The binder covers a mostly helical surface of a DUF4375 domain-containing protein from Eubacteriales. A hydrophobic patch lies on one side, a polar stretch runs through the middle, and a loop rich in acidic and aromatic residues forms the other side. All structures and effects described here come from computational prediction of the interface, and none is measured.

Target sequence: MKVKSIIKKGIEVSNDDFYLIEPELFLELNNVKDKPDFVTVFIELSSWKGTSLRSGVWTYYEATHKDQVEAVIKYLQKYSLGEEICRMYSLGNHDYCDEKYQDVFEYPKEWIKESEIIDKWIFENEENIIAYMQEIVRKNRVYFEQLFQD

Starting binder, a 90-residue helical miniprotein: MFEEFLDEIERLKERLNDIVNDKLERIDDMSREEREEAYDEISGVAGELEDRLMEAYRRGELSPREAARLLKAYKRSFRYVFYFLDVLAR

The two are predicted to dock like this:
């Protein structure tokens, strides 16, 4: 079942089905102009998880502006469902863009150790991250249905 | 040299994003072979730029500071493209 069909019908998908459509949903949402905060959070969590699994999560923080990371944290703090995700996402919130790190390929060893903790947690808890991302879609179903209507 | 690479990163980002958006419109209809071809095309173009950055650094044409800043700009700019490569590989 395709992303558009799933959203249009408002049907809850299993975590297994969501693994198949999450990347396609990410790519469609990345093209949206003037994104609502819940769309931005969906995109950033998807990227955070995907980068962790592919490259290690420190490269996500290196590639993401600090103000964007802080906006995601602010959103996650609104709801208890996101508490553990918020804690782990916040653990990597360092100023990778600080001028003193722009001339080198290395960051403080403490930051890298924290990223390894986050990577392990993401690997062990991917289902919980996906469930949170599905809840974003569910809570905002009207928006997503309108966005993907044919 | 530094600014030339920055300009090329931005130009290539725009080109690759256009390719990705076009293929995303048709992704449900792409065969396995078409996905593999798209993967090789996109990763080849992006990889060539990274290779040229590292070669310039090895030749001393970019300082360590310049190379670090360019690789970070490259990673930030191509985030969307890299995510699409993951989609193609599934």

At the start, binder helix 3 makes most of the contacts. Its Arg65, Arg69, Lys75 and Arg79 pair with target carboxylates, while its Tyr80, Tyr83, Phe84 and Val87 cover the patch around target Pro23, Phe26 and Leu27. Each design changes the reference, meaning the best binder so far, and is compared with it.

Pro64 to Lys together with Arg90 to Gln is predicted to improve binding. On helix 3, Lys64 packs against target Phe105, which the proline only grazed. At the C terminus, Gln90 gives up the arginine's hydrogen bond to the backbone of target Tyr19 and most of its contact with Pro23. The new packing may outweigh that loss, though the changes cannot be credited separately. Both enter the reference.

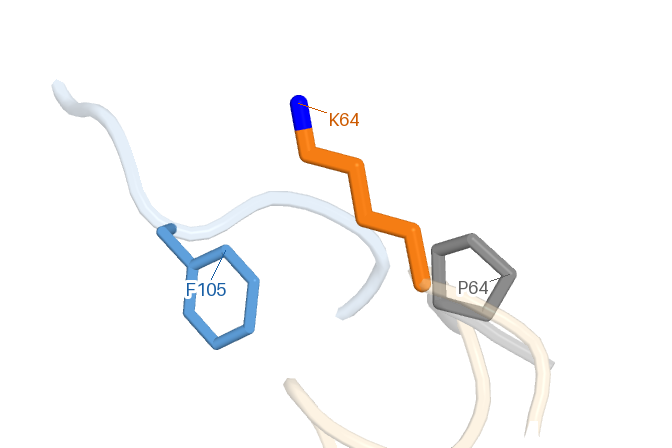
Pro64 to Lys beside target Phe105, with the old side chain gray, the new one orange and the target residue blue. Dashes in these pictures mark polar contacts in a single prediction; the discussion ignores those that don't recur across predictions.

With Arg69 to Trp, predicted affinity is lower. The arginine forms salt bridges with Glu99 and Asp103 of the target and lies against Gln102, whereas the indole only brushes Gln102. Binder Lys72 also loses its hydrogen bond to the backbone of target Val104. A neutral ring seems a poor substitute for positive charge here, and Arg69 stays.

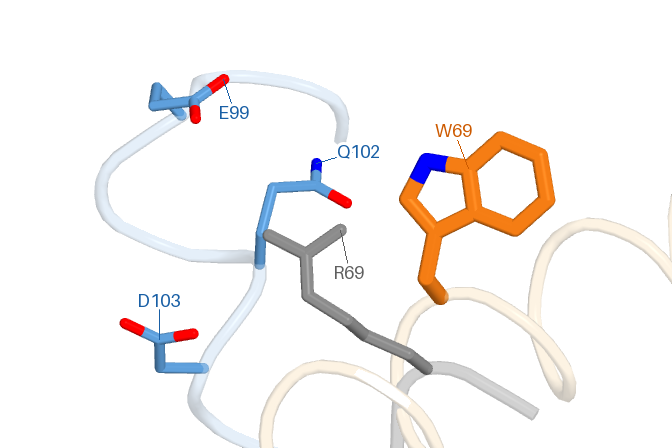
Arg69 to Trp, with target Glu99, Gln102 and Asp103.

Combining Ala67 to Val with Tyr83 to Trp, both on helix 3, is predicted to impair binding. Val67 makes fuller contact with target Phe105, and Trp83 retains the tyrosine's packing against target Pro23 and Phe26 and a hydrogen bond to Ser46. These contacts do not explain the decline. Neither change is kept.

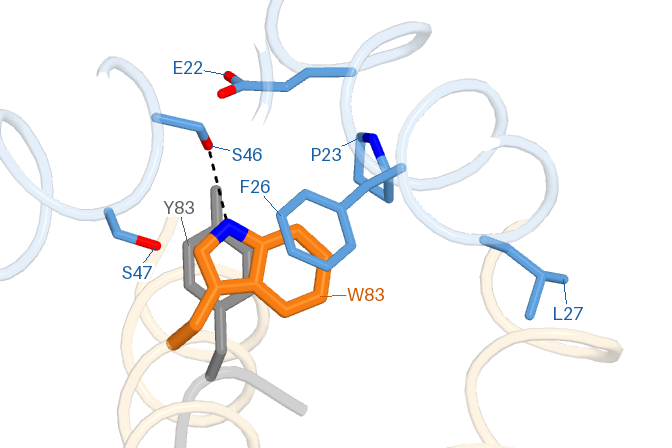
Tyr83 to Trp among target Glu22, Pro23, Phe26, Leu27, Ser46 and Ser47.

Ala68 to Phe is predicted to be severely damaging and is dropped. The alanine's methyl group sits against Asp103, Val104 and Phe105 of the target loop, and with phenylalanine the binder can no longer be placed reliably. Helix 3 probably approaches the loop too closely to admit a ring.

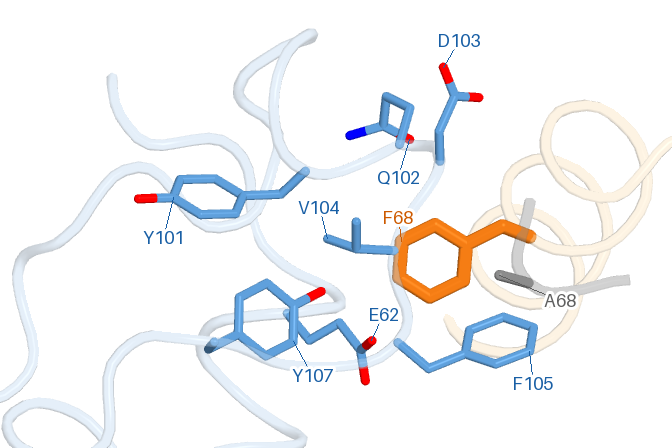
Ala68 to Phe, with target Glu62, Tyr101 through Phe105, and Tyr107.

On helix 1, Asn21 to Phe leaves predicted affinity about the same. The asparagine hardly reaches target Asn31, while the ring rests on both Asn31 and Leu27. Extra contact at this edge apparently adds little, so the reference stands.

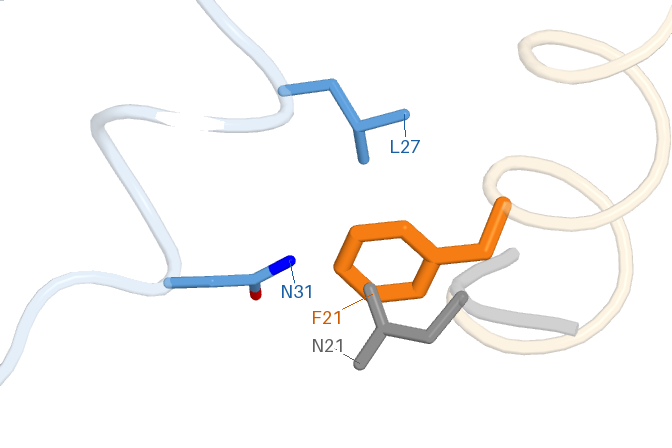
Asn21 to Phe near target Leu27 and Asn31.

For Leu24 to Ser with Lys72 to Ile, predicted affinity is far lower, and the modelled complex is too uncertain to read. In the reference, binder Leu24 lies against target Leu27, and binder Lys72 donates hydrogen bonds to the backbone of target Tyr101 and Val104. Serine offers less hydrophobic surface, and an isoleucine side chain cannot make those bonds. Either loss could be responsible, and both changes are discarded.

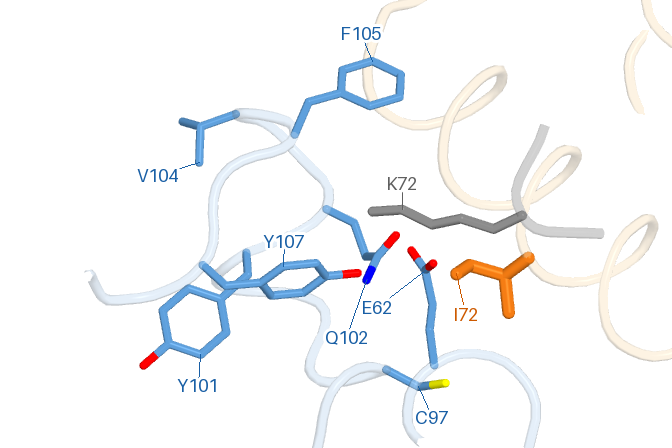
Lys72 to Ile, with target Glu62, Cys97, Tyr101, Gln102, Val104, Phe105 and Tyr107.

Asn21 to Leu plus Arg69 to Met is predicted to impair binding greatly, again without a dependable pose. Methionine cannot replace the salt bridges to target Glu99 and Asp103. Since position 21 accepts phenylalanine and position 69 fares poorly with tryptophan, the lost charge is the likelier cause, although this design does not isolate it. The reference is unchanged.

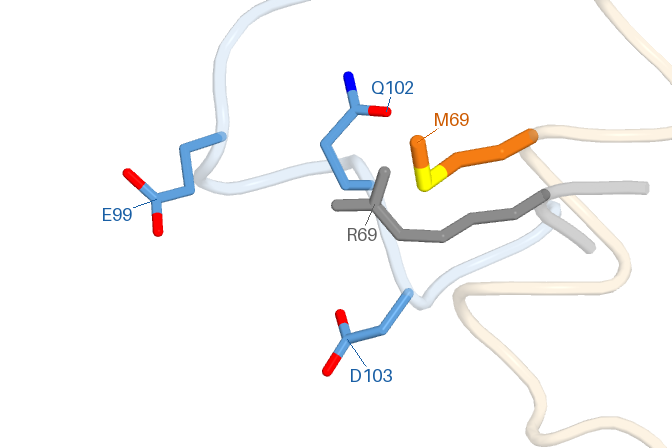
Arg69 to Met, with target Glu99, Gln102 and Asp103.

Arg26 to Glu with Ala68 to Met lowers predicted affinity and is set aside. Binder position 26, on helix 1, has no consistent target contact in either form. Met68 still meets target Asp103 and Phe105 but loses Val104, and neighboring Arg69 loses its salt bridge to Asp103. As with phenylalanine, this suggests crowding at position 68, though the charge reversal may contribute.

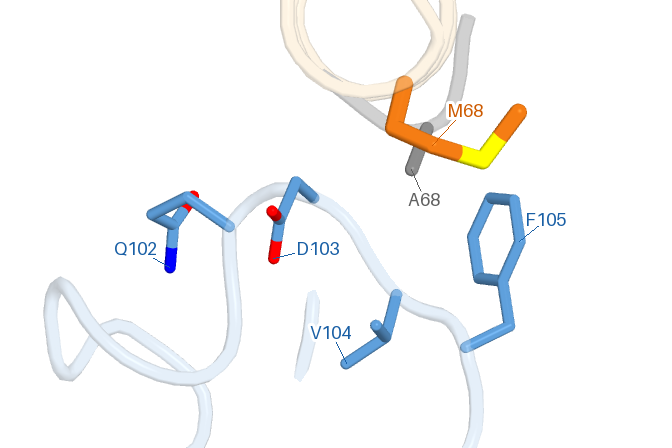
Ala68 to Met beside target Gln102, Asp103, Val104 and Phe105.

Near the end of helix 3, Asp86 to Gly is predicted to be advantageous. The change removes a salt bridge to target Arg54, leaving only slight contact with that residue and Gly50. Elsewhere, binder Tyr39 gains a hydrogen bond to Arg54, binder Arg76 bonds to the backbone of target Tyr96, and binder Leu24 reaches target Pro23, while binder Tyr80 leaves target Leu27 and Asn30. Removing the side chain may let the helices settle more favorably overall. Gly86 joins the reference.

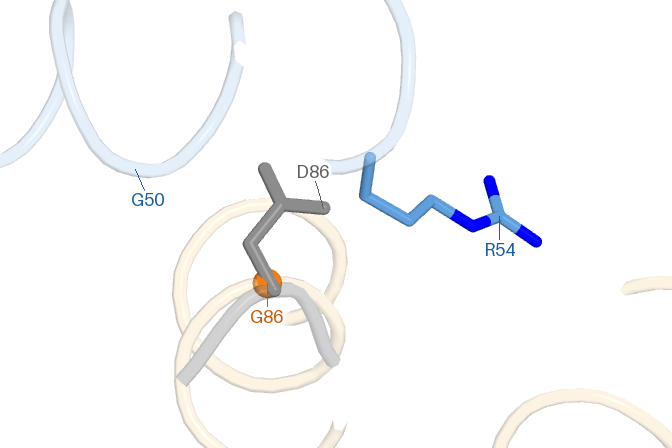
Asp86 to Gly with target Gly50 and Arg54, the old binder laid onto the new pose.

Lys72 to Leu with Leu85 to Tyr is predicted to be very damaging, and no reliable complex emerges. Leucine cannot supply the lysine's bonds to the backbone of target Tyr101 and Val104, echoing the isoleucine design. Further along helix 3, tyrosine could also disturb the place where Leu85 rests on target Arg54. Neither change is retained.

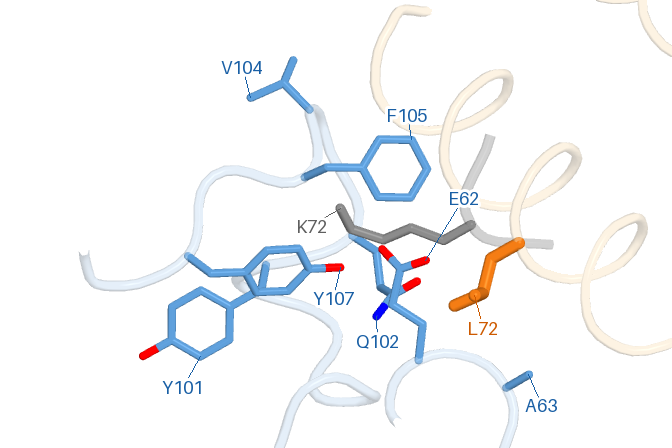
Lys72 to Leu, with target Glu62, Ala63, Tyr101, Gln102, Val104, Phe105 and Tyr107.

With Ser43 to Asp and Arg79 to Lys, predicted affinity is far higher. From helix 2, Asp43 forms a salt bridge with target Arg54, which the serine scarcely reached. Lys79 preserves the arginine's interactions with target Glu44, Ala63 and Thr64 and adds packing against Tyr60. Binder Tyr83 also switches its hydrogen bond from target Ser46 to Glu22. The new charge pair and the slimmer cation are both plausible contributors, and both are carried forward.

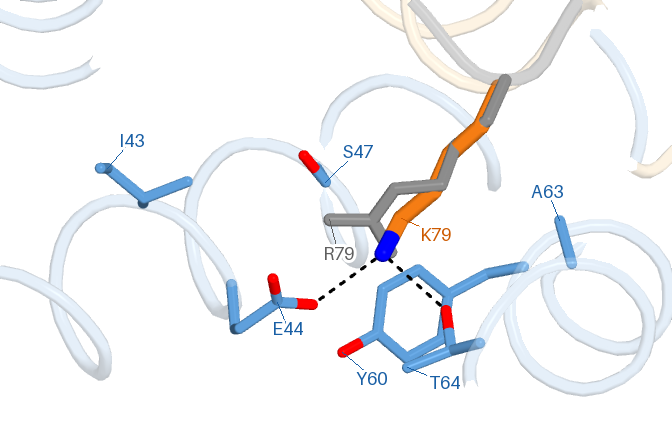
Arg79 to Lys among target Ile43, Glu44, Ser47, Tyr60, Ala63 and Thr64.

Tyr80 to Met is predicted to improve binding and enters the reference. Both side chains lie against target Phe26. Binder Lys75 gains packing with target Glu62, while binder Arg76 leaves target Ala63. A flexible chain may fit the hydrophobic patch more easily than a rigid ring, but the contacts give no clear reason.

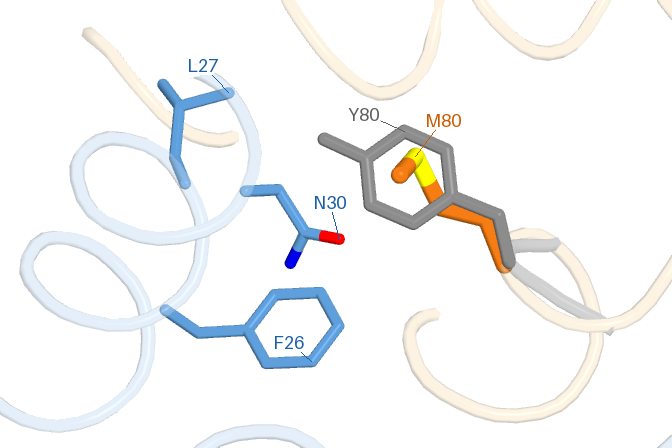
Tyr80 to Met near target Phe26, Leu27 and Asn30.

Asn21 to Arg with Lys72 to Arg is predicted to be tolerated, with no clear gain. Position 21 touches target Leu27 either way. Arg72 keeps the hydrogen bonds to target Tyr101, Val104 and Tyr107, adding one to the Phe105 backbone and a salt bridge to Glu62. A cationic donor seems to be what the loop needs, and lysine already provides one. The reference stands.

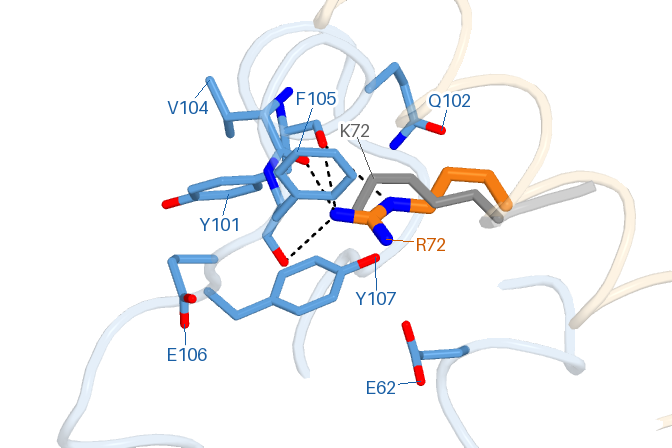
Lys72 to Arg, with target Glu62, Tyr101, Gln102 and Val104 through Tyr107.

After Ile27 to Leu on helix 1, predicted affinity is essentially unchanged. The leucine reaches target Pro23, whereas the isoleucine has no regular partner. This small contact appears to matter little, and Ile27 stays.

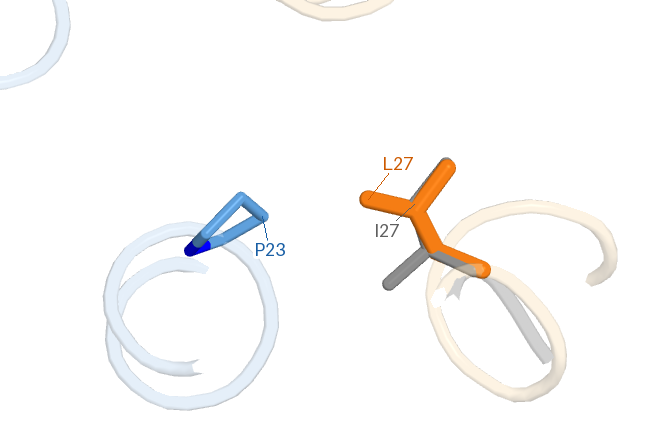
Ile27 to Leu beside target Pro23.

Leu85 to Lys is predicted to impair binding sharply and is rejected. Leucine lies along target Arg54, but lysine hardly meets it, and the salt bridge from binder Asp43 to Arg54 disappears. A second positive charge probably repels the arginine or competes for the aspartate.

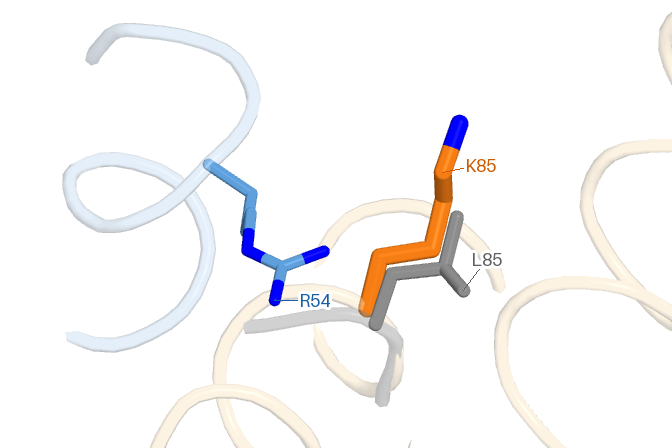
Leu85 to Lys beside target Arg54.

For Tyr83 to Trp with Ala89 to Gln, predicted affinity is lower. Trp83 trades the hydrogen bond to target Glu22 for one to Ser46, while Gln89, near the C terminus, only skims target Leu53 and Arg54. Binder Tyr39 loses its bond to Arg54. Both designs containing Trp83 decline, suggesting that the larger ring fits less well, though neither tests it alone. Both changes are dropped.

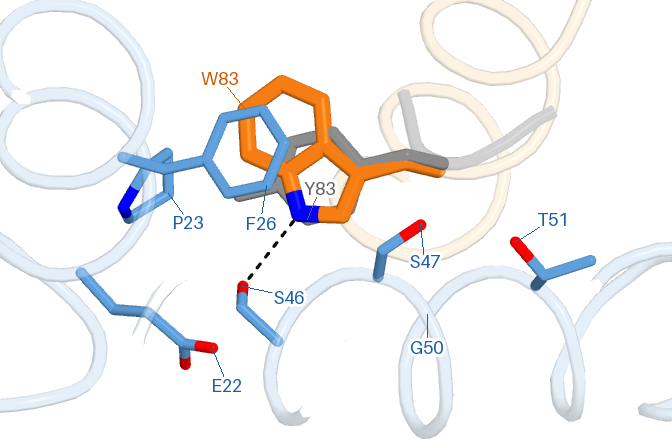
Tyr83 to Trp among target Glu22, Pro23, Phe26, Ser46, Ser47, Gly50 and Thr51.

Tyr39 to Asp with Arg76 to His is predicted to be highly damaging. On helix 2, Asp39 replaces the tyrosine's packing and hydrogen bond to target Arg54 with a salt bridge. His76 bonds to the backbone of target Glu62 and Ala63 instead of to Gln102, and helix 1 loses contacts with target Pro23 and Leu27. The new polar interactions apparently do not repay the lost packing, but either change could be at fault. Neither is kept.

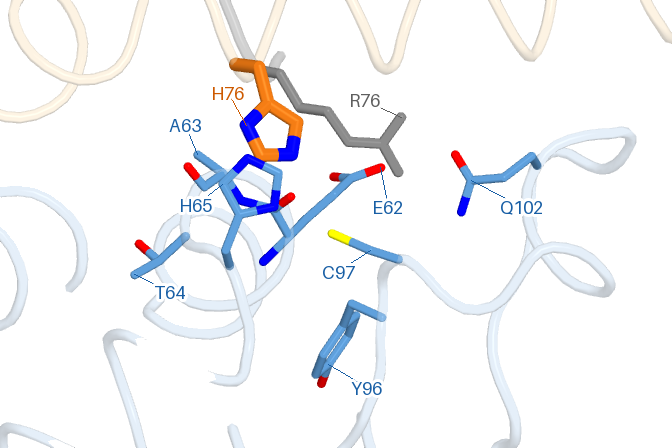
Arg76 to His, with target Glu62 through His65, Tyr96, Cys97 and Gln102.

Leu71 to Val, on helix 3, is predicted to be neutral. Valine sits against target Phe105, which the leucine only grazes. With several binder residues already around that ring, another may add little, and the reference is retained.

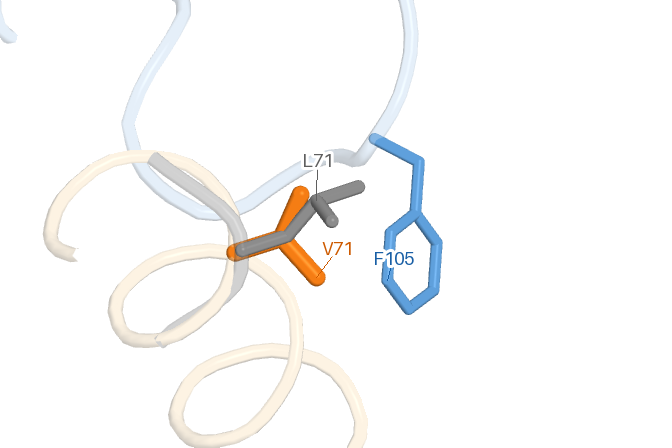
Leu71 to Val beside target Phe105.

The best design therefore carries Ser43 to Asp, Pro64 to Lys, Arg79 to Lys, Tyr80 to Met, Asp86 to Gly and Arg90 to Gln. Its interface is confidently modelled, and its predicted affinity is far higher than that of the starting binder.

Final binder: MFEEFLDEIERLKERLNDIVNDKLERIDDMSREEREEAYDEIDGVAGELEDRLMEAYRRGELSKREAARLLKAYKRSFKMVFYFLGVLAQ

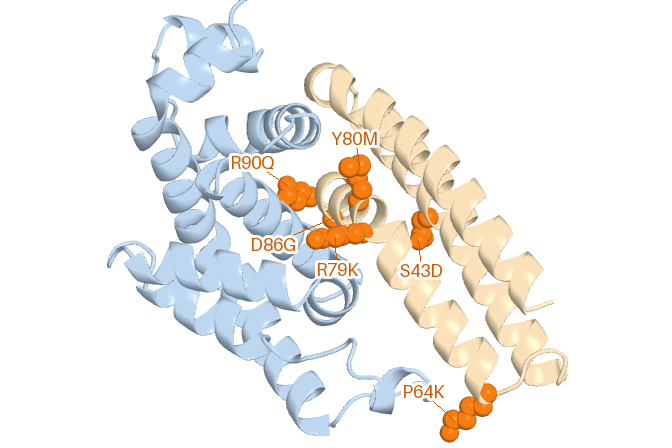
The final complex, with the target pale blue, the binder pale orange and the side chains that differ from the start as orange spheres.

The predictions favor a binder that lays a row of positive side chains along helix 3. Arg69 pairs with target Glu99 and Asp103, lysine or arginine at 72 bonds to the loop backbone, and Lys75 and Lys79 meet target Glu62 and Glu44. Position 68 is best left as a small alanine. Toward target Pro23, Phe26 and Leu27, the favored binder presents Leu24, Met80, Tyr83 and Val87. Target Arg54 is best served by a mixture of charge and packing from binder Asp43, Tyr39 and Leu85, with glycine at 86. The predictions argue against hydrophobic replacements at 69 or 72, bulk at 68, positive charge at 85 and probably tryptophan at 83, while extra packing from 21, 27 or 71 brings no clear benefit.